# Design review of a minibinder against a Streptosporangiaceae serine/threonine protein kinase

The starting design was an 84-residue helical minibinder against a Streptosporangiaceae serine/threonine protein kinase, of which the target sequence may be one domain. All structures were computer models, and all binding effects were predicted from them rather than measured.

Target sequence: MSPHLGMPQRDHVRLDWHTPDRVLERVRPVAWTCGCRATVYELFQGGGQGFIRRTLQLDDGHRVDESHRWSIAKARATWMALLSGKAR

Starting design: HHFDFREYMQMEANRNFLLDMFRLVLRRARRRGKTKLAAASQRIINLIEAGDYRAAGRAISRFMKEHAPDMMEVMMADDPDDNQ

Predicted complex (target, then binder):
Amino acid sequence: MSPHLGMPQRDHVRLDWHTPDRVLERVRPVAWTCGCRATVYELFQGGGQGFIRRTLQLDDGHRVDESHRWSIAKARATWMALLSGKAR
Amino acid sequence: HHFDFREYMQMEANRNFLLDMFRLVLRRARRRGKTKLAAASQRIINLIEAGDYRAAGRAISRFMKEHAPDMMEVMMADDPDDNQ
């Protein structure tokens, strides 16, 4: 069970979040934060790329945003920055 | 509140993610002559492999505080040598 995220650092890097627009790409989740909070983050990989999905759970549904797609190395490093509060 | 890397490492899958990540950082750091980044990465790998997750968690937190820009630099580069 993965821990939930703490608050980001005051000077954290802001990731660019976009409404998903790639409907046909095969990807799989490889890491995630705890589903016990309103916002859940997942690291996805597929096709030699990775990205982070952010899901805000609402009473009337959910809102999904996705980060830029990066090489797997960049995605892993960005995931570490997210976990440590250096990015959100 | 800081992320609890010690708790994160209680699951084998999460330990394997960290090992794979820091091994890639280590390889890229060595290739680029980033000696301090390489040494910090190797120390984290050694602690995880030794099962010292309290010390590994502290080392990862310190790594992110002290080495995150250098880590991002080597991980953001296009590097065909990743495939060995």

The binder's second and fourth helices lay against the target helix spanning Ala73 to Ser84, with binder Leu18, Met21, Phe22 and Met64 gathered around target Met80. Binder Phe3 and Tyr8 bridged target Leu83 and the target's N-terminal loop. Each variant was compared with the parent sequence, meaning the best design up to that point.

Variant 1 was Phe3Tyr + Arg28Met. Binder Phe3, in the opening loop, rested on target Pro3, Leu5 and Leu83, while Arg28 in binder helix 2 grazed target Ala73. Predicted binding moved sharply downward. The binder shifted, the tyrosine lost target Leu5, and the methionine found no lasting contact. A hydroxyl may suit this nonpolar patch poorly, though neither substitution was tested alone.

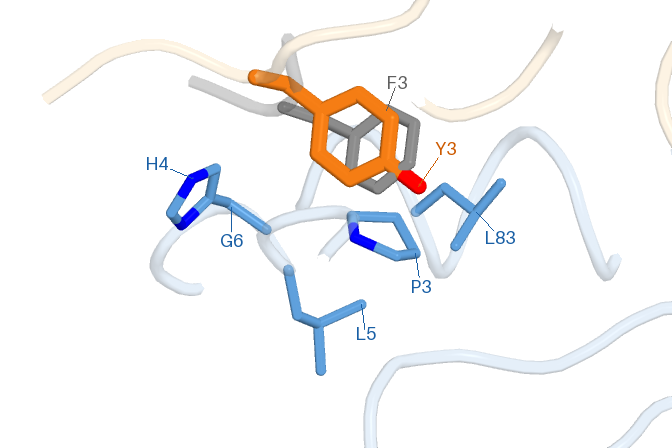
Phe3Tyr, with the old side chain gray, the new one orange, and target Pro3, His4, Leu5, Gly6 and Leu83 blue. Only one of the repeated predictions is pictured each time, with dashes for its possible hydrogen bonds; the text counts only contacts that most of the models share.

Variant 2 was Met11Ser + Lys65Glu. Binder loop residue Met11 lay against target Met1, and Lys65 in binder helix 4 brushed target Lys86. The pair was predicted to make the design bind much as before. The serine lost contact and the glutamate stayed peripheral, while binder Tyr8 gained a hydrogen bond to target Trp79 and binder Asp78 a salt bridge to target Lys74. Small gains and losses may have balanced.

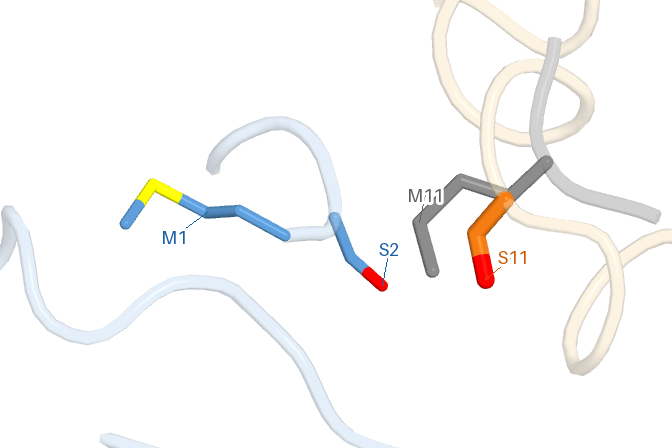
Met11Ser beside target Met1 and Ser2.

Variant 3 was Glu7Pro + Ile60Val. Glu7 in binder helix 1 leaned on target Pro3, and Ile60 in binder helix 4 just reached target Met80. As far as computed binding went, the pair was about neutral. The proline only grazed target Met1, and the valine kept the isoleucine's marginal contact. Neither original side chain seemed essential.

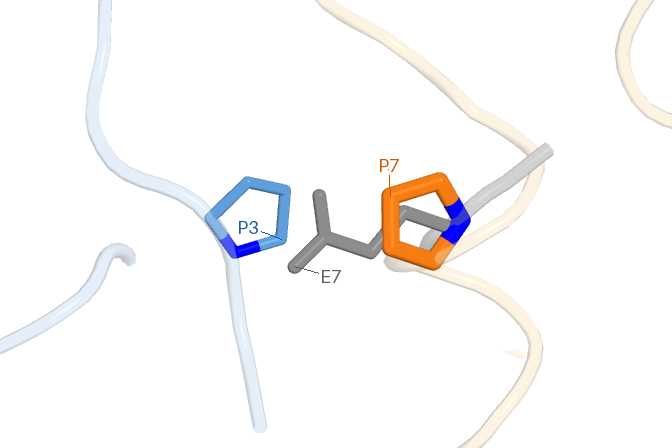
Glu7Pro beside target Pro3.

Variant 4 was Phe17Glu + Met75Trp. Phe17 in binder helix 2 nestled among target Leu43, Arg76 and Trp79. Met75 in binder helix 4 covered target Ala73 and Ala77 and shared a backbone hydrogen bond with target Lys74. Modelled binding fell steeply. The glutamate formed a salt bridge to target Arg76 but lost target Trp79, the tryptophan lacked the backbone bond, and the binder moved. Charge in a largely hydrophobic site, added bulk, or both could have been responsible.

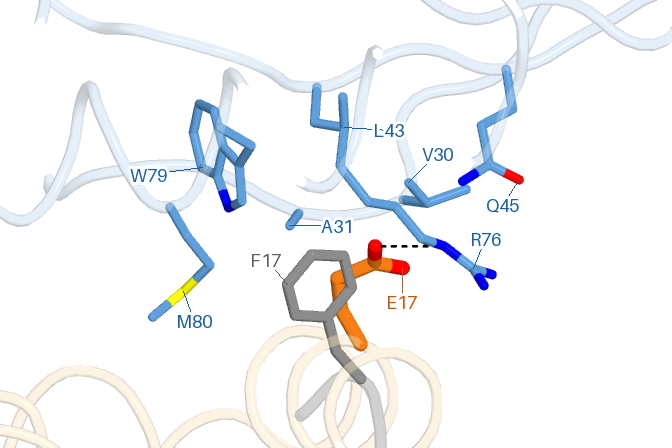
Phe17Glu among target residues including Ala31, Leu43, Arg76 and Trp79.

Variant 5 was Phe3Lys + Leu18Gln. Binder Phe3 occupied the patch around target Leu5, and Leu18 in binder helix 2 met target Met80. These substitutions were expected to make the design bind far worse. It could not be placed reliably, so its contacts were unknown. Putting polar groups at both hydrophobic sites probably removed important anchoring.

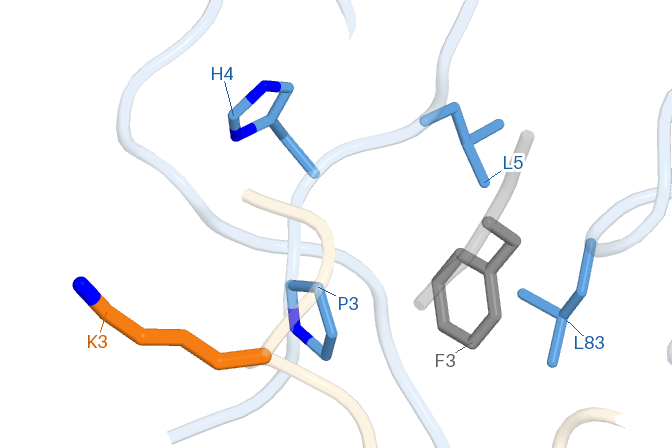
Phe3Lys, overlaid on the parent's pose, with target Pro3, His4, Leu5 and Leu83.

Variant 6 was Asp4Glu + Ile60Met. Binder loop residue Asp4 lightly touched target Pro3, as binder Ile60 did target Met80. For predicted binding, the pair was strongly detrimental. The glutamate reached target Pro3 and His4, and the methionine target Met80 and Leu83, but the binder shifted and its Phe5 lost those last residues. The longer side chain at position 60 may have displaced a more useful aromatic contact.

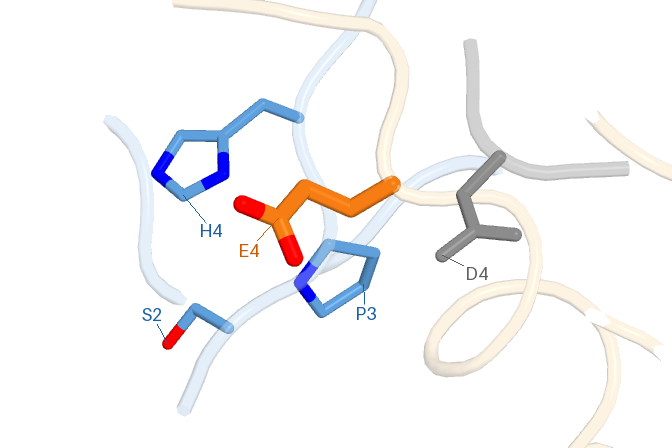
Asp4Glu beside target Ser2, Pro3 and His4.

Variant 7 was Phe5Met + Lys65Gln. Phe5 in binder helix 1 sat on target Met80 and Leu83, while binder Lys65 skimmed target Lys86. Computed binding went down. The binder repositioned, leaving the methionine without a stable partner and the glutamine still marginal. Since position 65 had tolerated glutamate in variant 2, loss of the ring was the likelier cause.

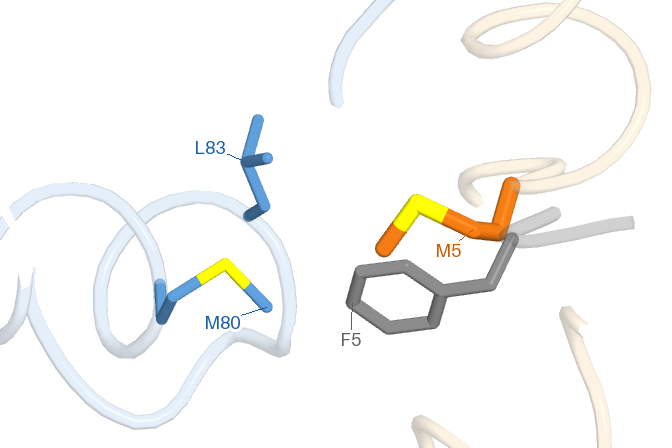
Phe5Met with target Met80 and Leu83.

Variant 8 was Ile60Tyr + Met71Tyr, both in binder helix 4, where the isoleucine grazed target Met80 and the methionine rested on target Ala77. The pair made the design bind worse in the prediction. Binder Tyr60 met target Met80 and hydrogen-bonded to target Ser84, and binder Tyr71 bonded to the backbone of target Ala77. Binder Phe5 again lost its partners, suggesting crowding that the new bonds could not repay.

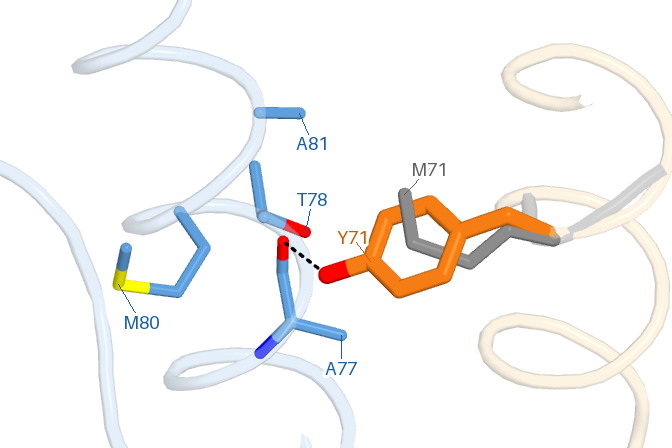
Met71Tyr, with the parent overlaid on the new pose, beside target Ala77, Thr78, Met80 and Ala81.

Variant 9 was Arg28Val + Met76Gly. Binder Arg28 scarcely reached target Ala73, and Met76 in binder helix 4 lay along target Lys74. In terms of expected binding, the pair was roughly neutral. The valine made no lasting contact and the glycine very little, while binder Phe17 gained target Ala31 and binder Met72 gained target Thr78. Both substituted positions appeared peripheral.

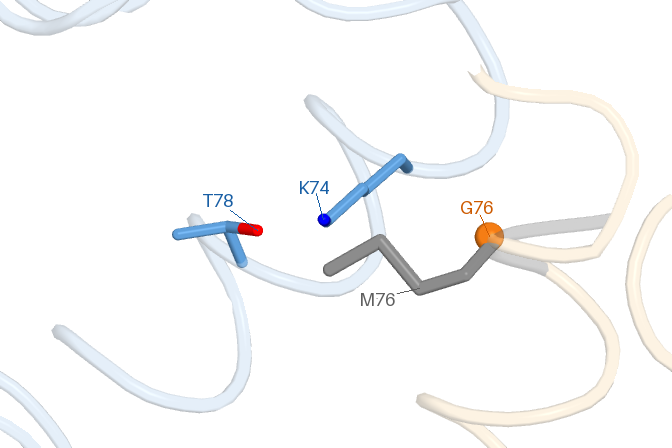
Met76Gly beside target Lys74 and Thr78.

Variant 10 was Phe3Thr + Asp20Tyr. Binder Phe3 linked target Pro3, Leu5 and Leu83, and Asp20 in binder helix 2 brushed target Arg76. Predicted binding dropped sharply, and no dependable arrangement of the complex emerged. Threonine was plausibly too small and polar to replace the ring, although the tyrosine may have contributed.

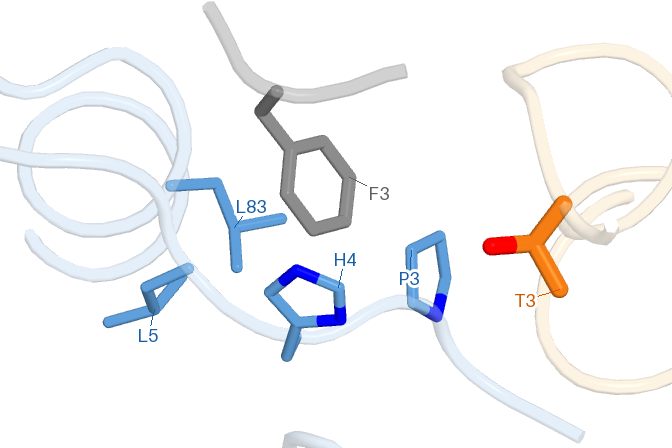
Phe3Thr, overlaid on the parent's pose, with target Pro3, His4, Leu5 and Leu83.

Variant 11 was Phe3Met + Met72Tyr. Binder Phe3 held the same patch, and Met72 in binder helix 4 contacted target Ala77. The pair was modelled to make the design bind worse. The tyrosine kept target Ala77, but the binder shifted, the new methionine disengaged, and binder Phe5 lost its packing. Hydrophobicity alone seemed insufficient at position 3.

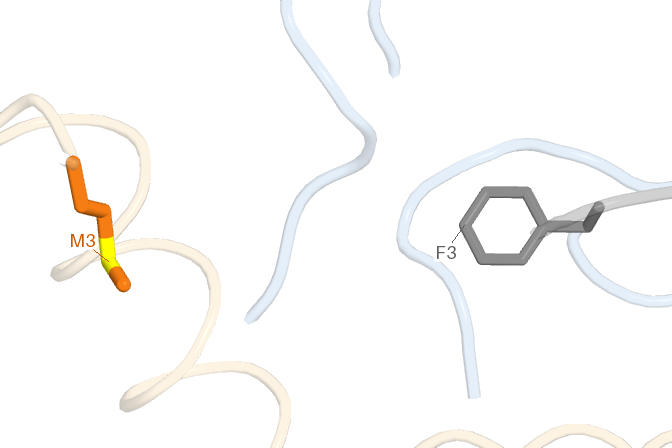
Phe3Met, with the parent overlaid on the new pose and no target residue near enough to draw.

Variant 12 was Glu7Ala + Met9Ala, both in binder helix 1. The glutamate leaned on target Pro3, and the methionine had no regular target partner. As far as predicted binding went, the pair was beneficial, and this became the parent sequence. The alanines made little or no contact, but binder Phe3 gained target His4, binder Asp4 settled on target Pro3, and binder Tyr8 hydrogen-bonded to target Trp79. Binder Met64 lost its backbone bond to target Lys86. Alanine is small and favors helices, so it may have helped its neighbors settle.

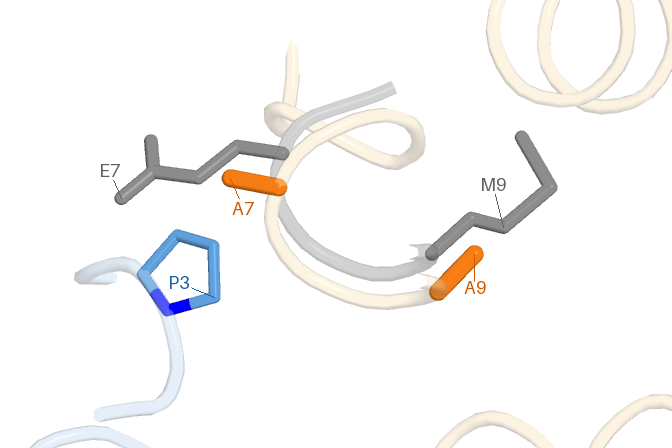
Glu7Ala + Met9Ala with target Pro3.

Variant 13 was Phe3Met + Met72Leu. Binder Phe3 now touched target Pro3, His4, Leu5 and Leu83, and binder Met72 still met target Ala77. Computed binding fell far below that of the new parent sequence. The leucine preserved its contact, but the methionine lost target His4 and Leu5. As in variant 11, a flexible chain apparently could not stand in for the flat ring.

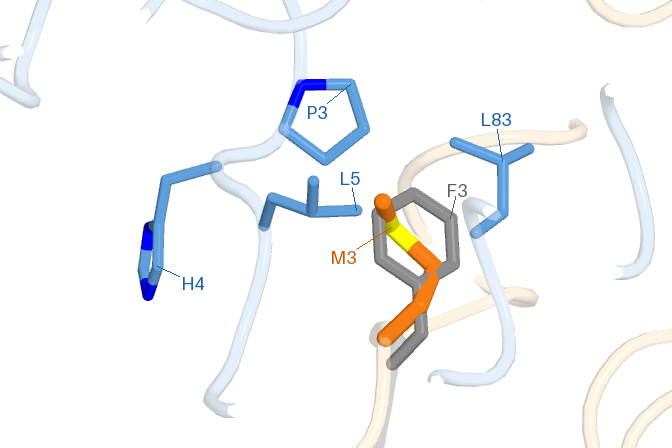
Phe3Met beside target Pro3, His4, Leu5 and Leu83.

Variant 14 was Tyr8Phe + Leu24Gln. Tyr8 in binder helix 1 lay against target Pro3 and Leu83 and hydrogen-bonded to target Trp79, while Leu24 in binder helix 2 touched target Ala73. The pair was predicted to make the design bind better and was carried forward. Both positions kept their packing, with the phenylalanine giving up the hydrogen bond and the glutamine forming one to target Arg76. Binder Met11 and Asn14 also engaged target Trp32. A nonpolar ring beside proline and leucine, or an amide beside arginine, could each explain the gain.

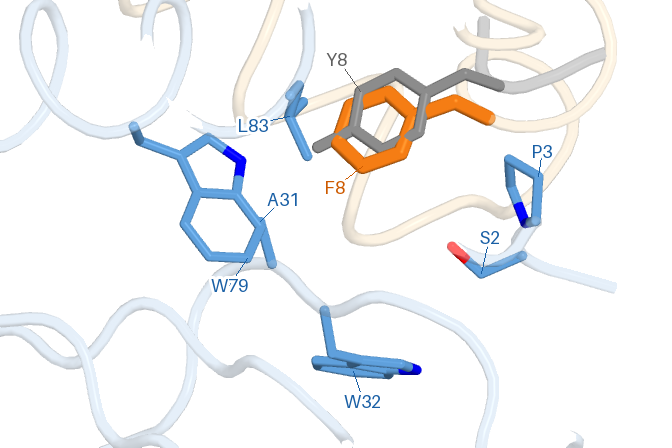
Tyr8Phe among target residues including Pro3, Trp32, Trp79 and Leu83.

Variant 15 was Asp4Tyr + Met11Ile. In the binder's loops, Asp4 rested on target Pro3 and Met11 on target Trp32. For modelled binding, the pair was severely detrimental. The tyrosine met target His4, the isoleucine lost contact, and binder Phe3 came away from the target's N-terminal loop. The bulky neighbor may have dislodged that anchor, and branched isoleucine may have lacked methionine's reach.

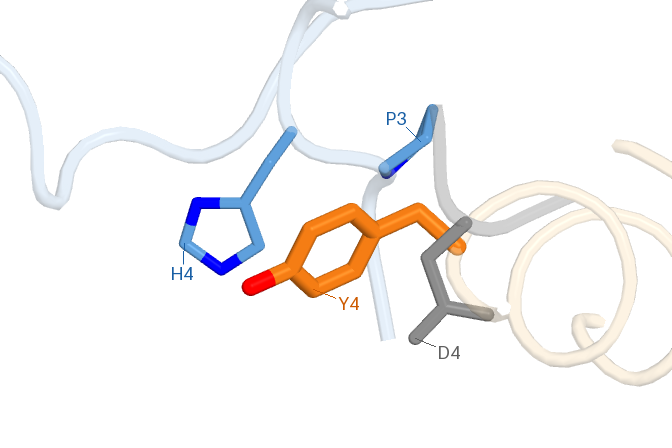
Asp4Tyr beside target Pro3 and His4.

Variant 16 was His1Val + Met11Ser. The binder's terminal His1 grazed target Gly6 and Met7, and its Met11 lay on target Trp32. Expected binding went steeply downward. The valine made a backbone hydrogen bond with target Met7, but the serine held no contact, and binder Asp4 and Ala7 left target Pro3. Met11Ser had been tolerated in variant 2, so either the methionine mattered more once it met target Trp32, or the valine was disruptive.

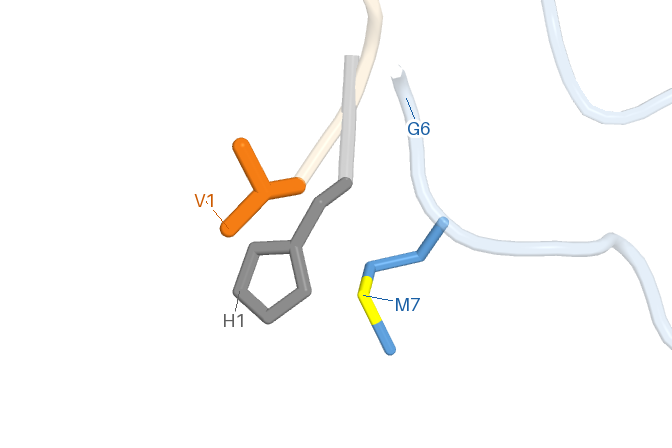
His1Val beside target Gly6 and Met7.

The best design overall was variant 14, carrying Glu7Ala + Tyr8Phe + Met9Ala + Leu24Gln. Its interface was modelled with confidence, and it was predicted to bind far better than the start.

Final design: HHFDFRAFAQMEANRNFLLDMFRQVLRRARRRGKTKLAAASQRIINLIEAGDYRAAGRAISRFMKEHAPDMMEVMMADDPDDNQ

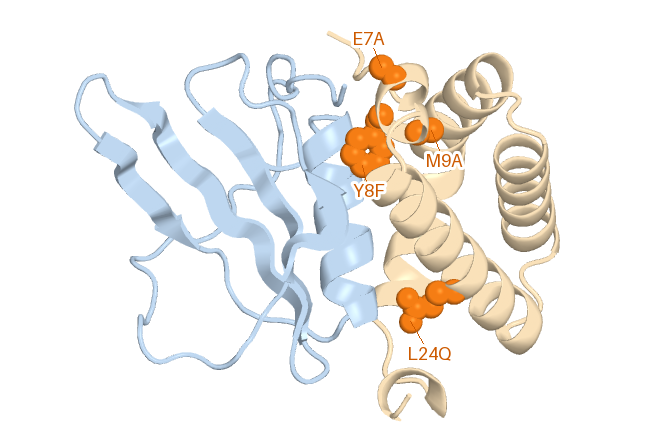
The final complex, with the target pale blue, the binder pale orange, and side chains that differ from the start as orange spheres.

For this target, the predictions favored phenylalanines at binder positions 3, 5 and 8, together covering target Pro3, Leu5, Met80 and Leu83, and another at 17 against target Leu43 and Trp79. Hydrophobic binder residues 18, 21 and 64 surrounded target Met80, and methionines 71, 72 and 75 covered target Ala77. Around this core, the favored binder had alanines at 7 and 9, methionine at 11 reaching target Trp32, and glutamine at 24 bonding to target Arg76. Because substitutions came in pairs, these individual preferences remained inferences.

The predictions argued against replacing binder Phe3, Phe5 or Phe17, putting polar groups in the core, or enlarging binder positions 4 and 60. New hydrogen bonds and salt bridges did not rescue predicted binding when that aromatic packing was lost.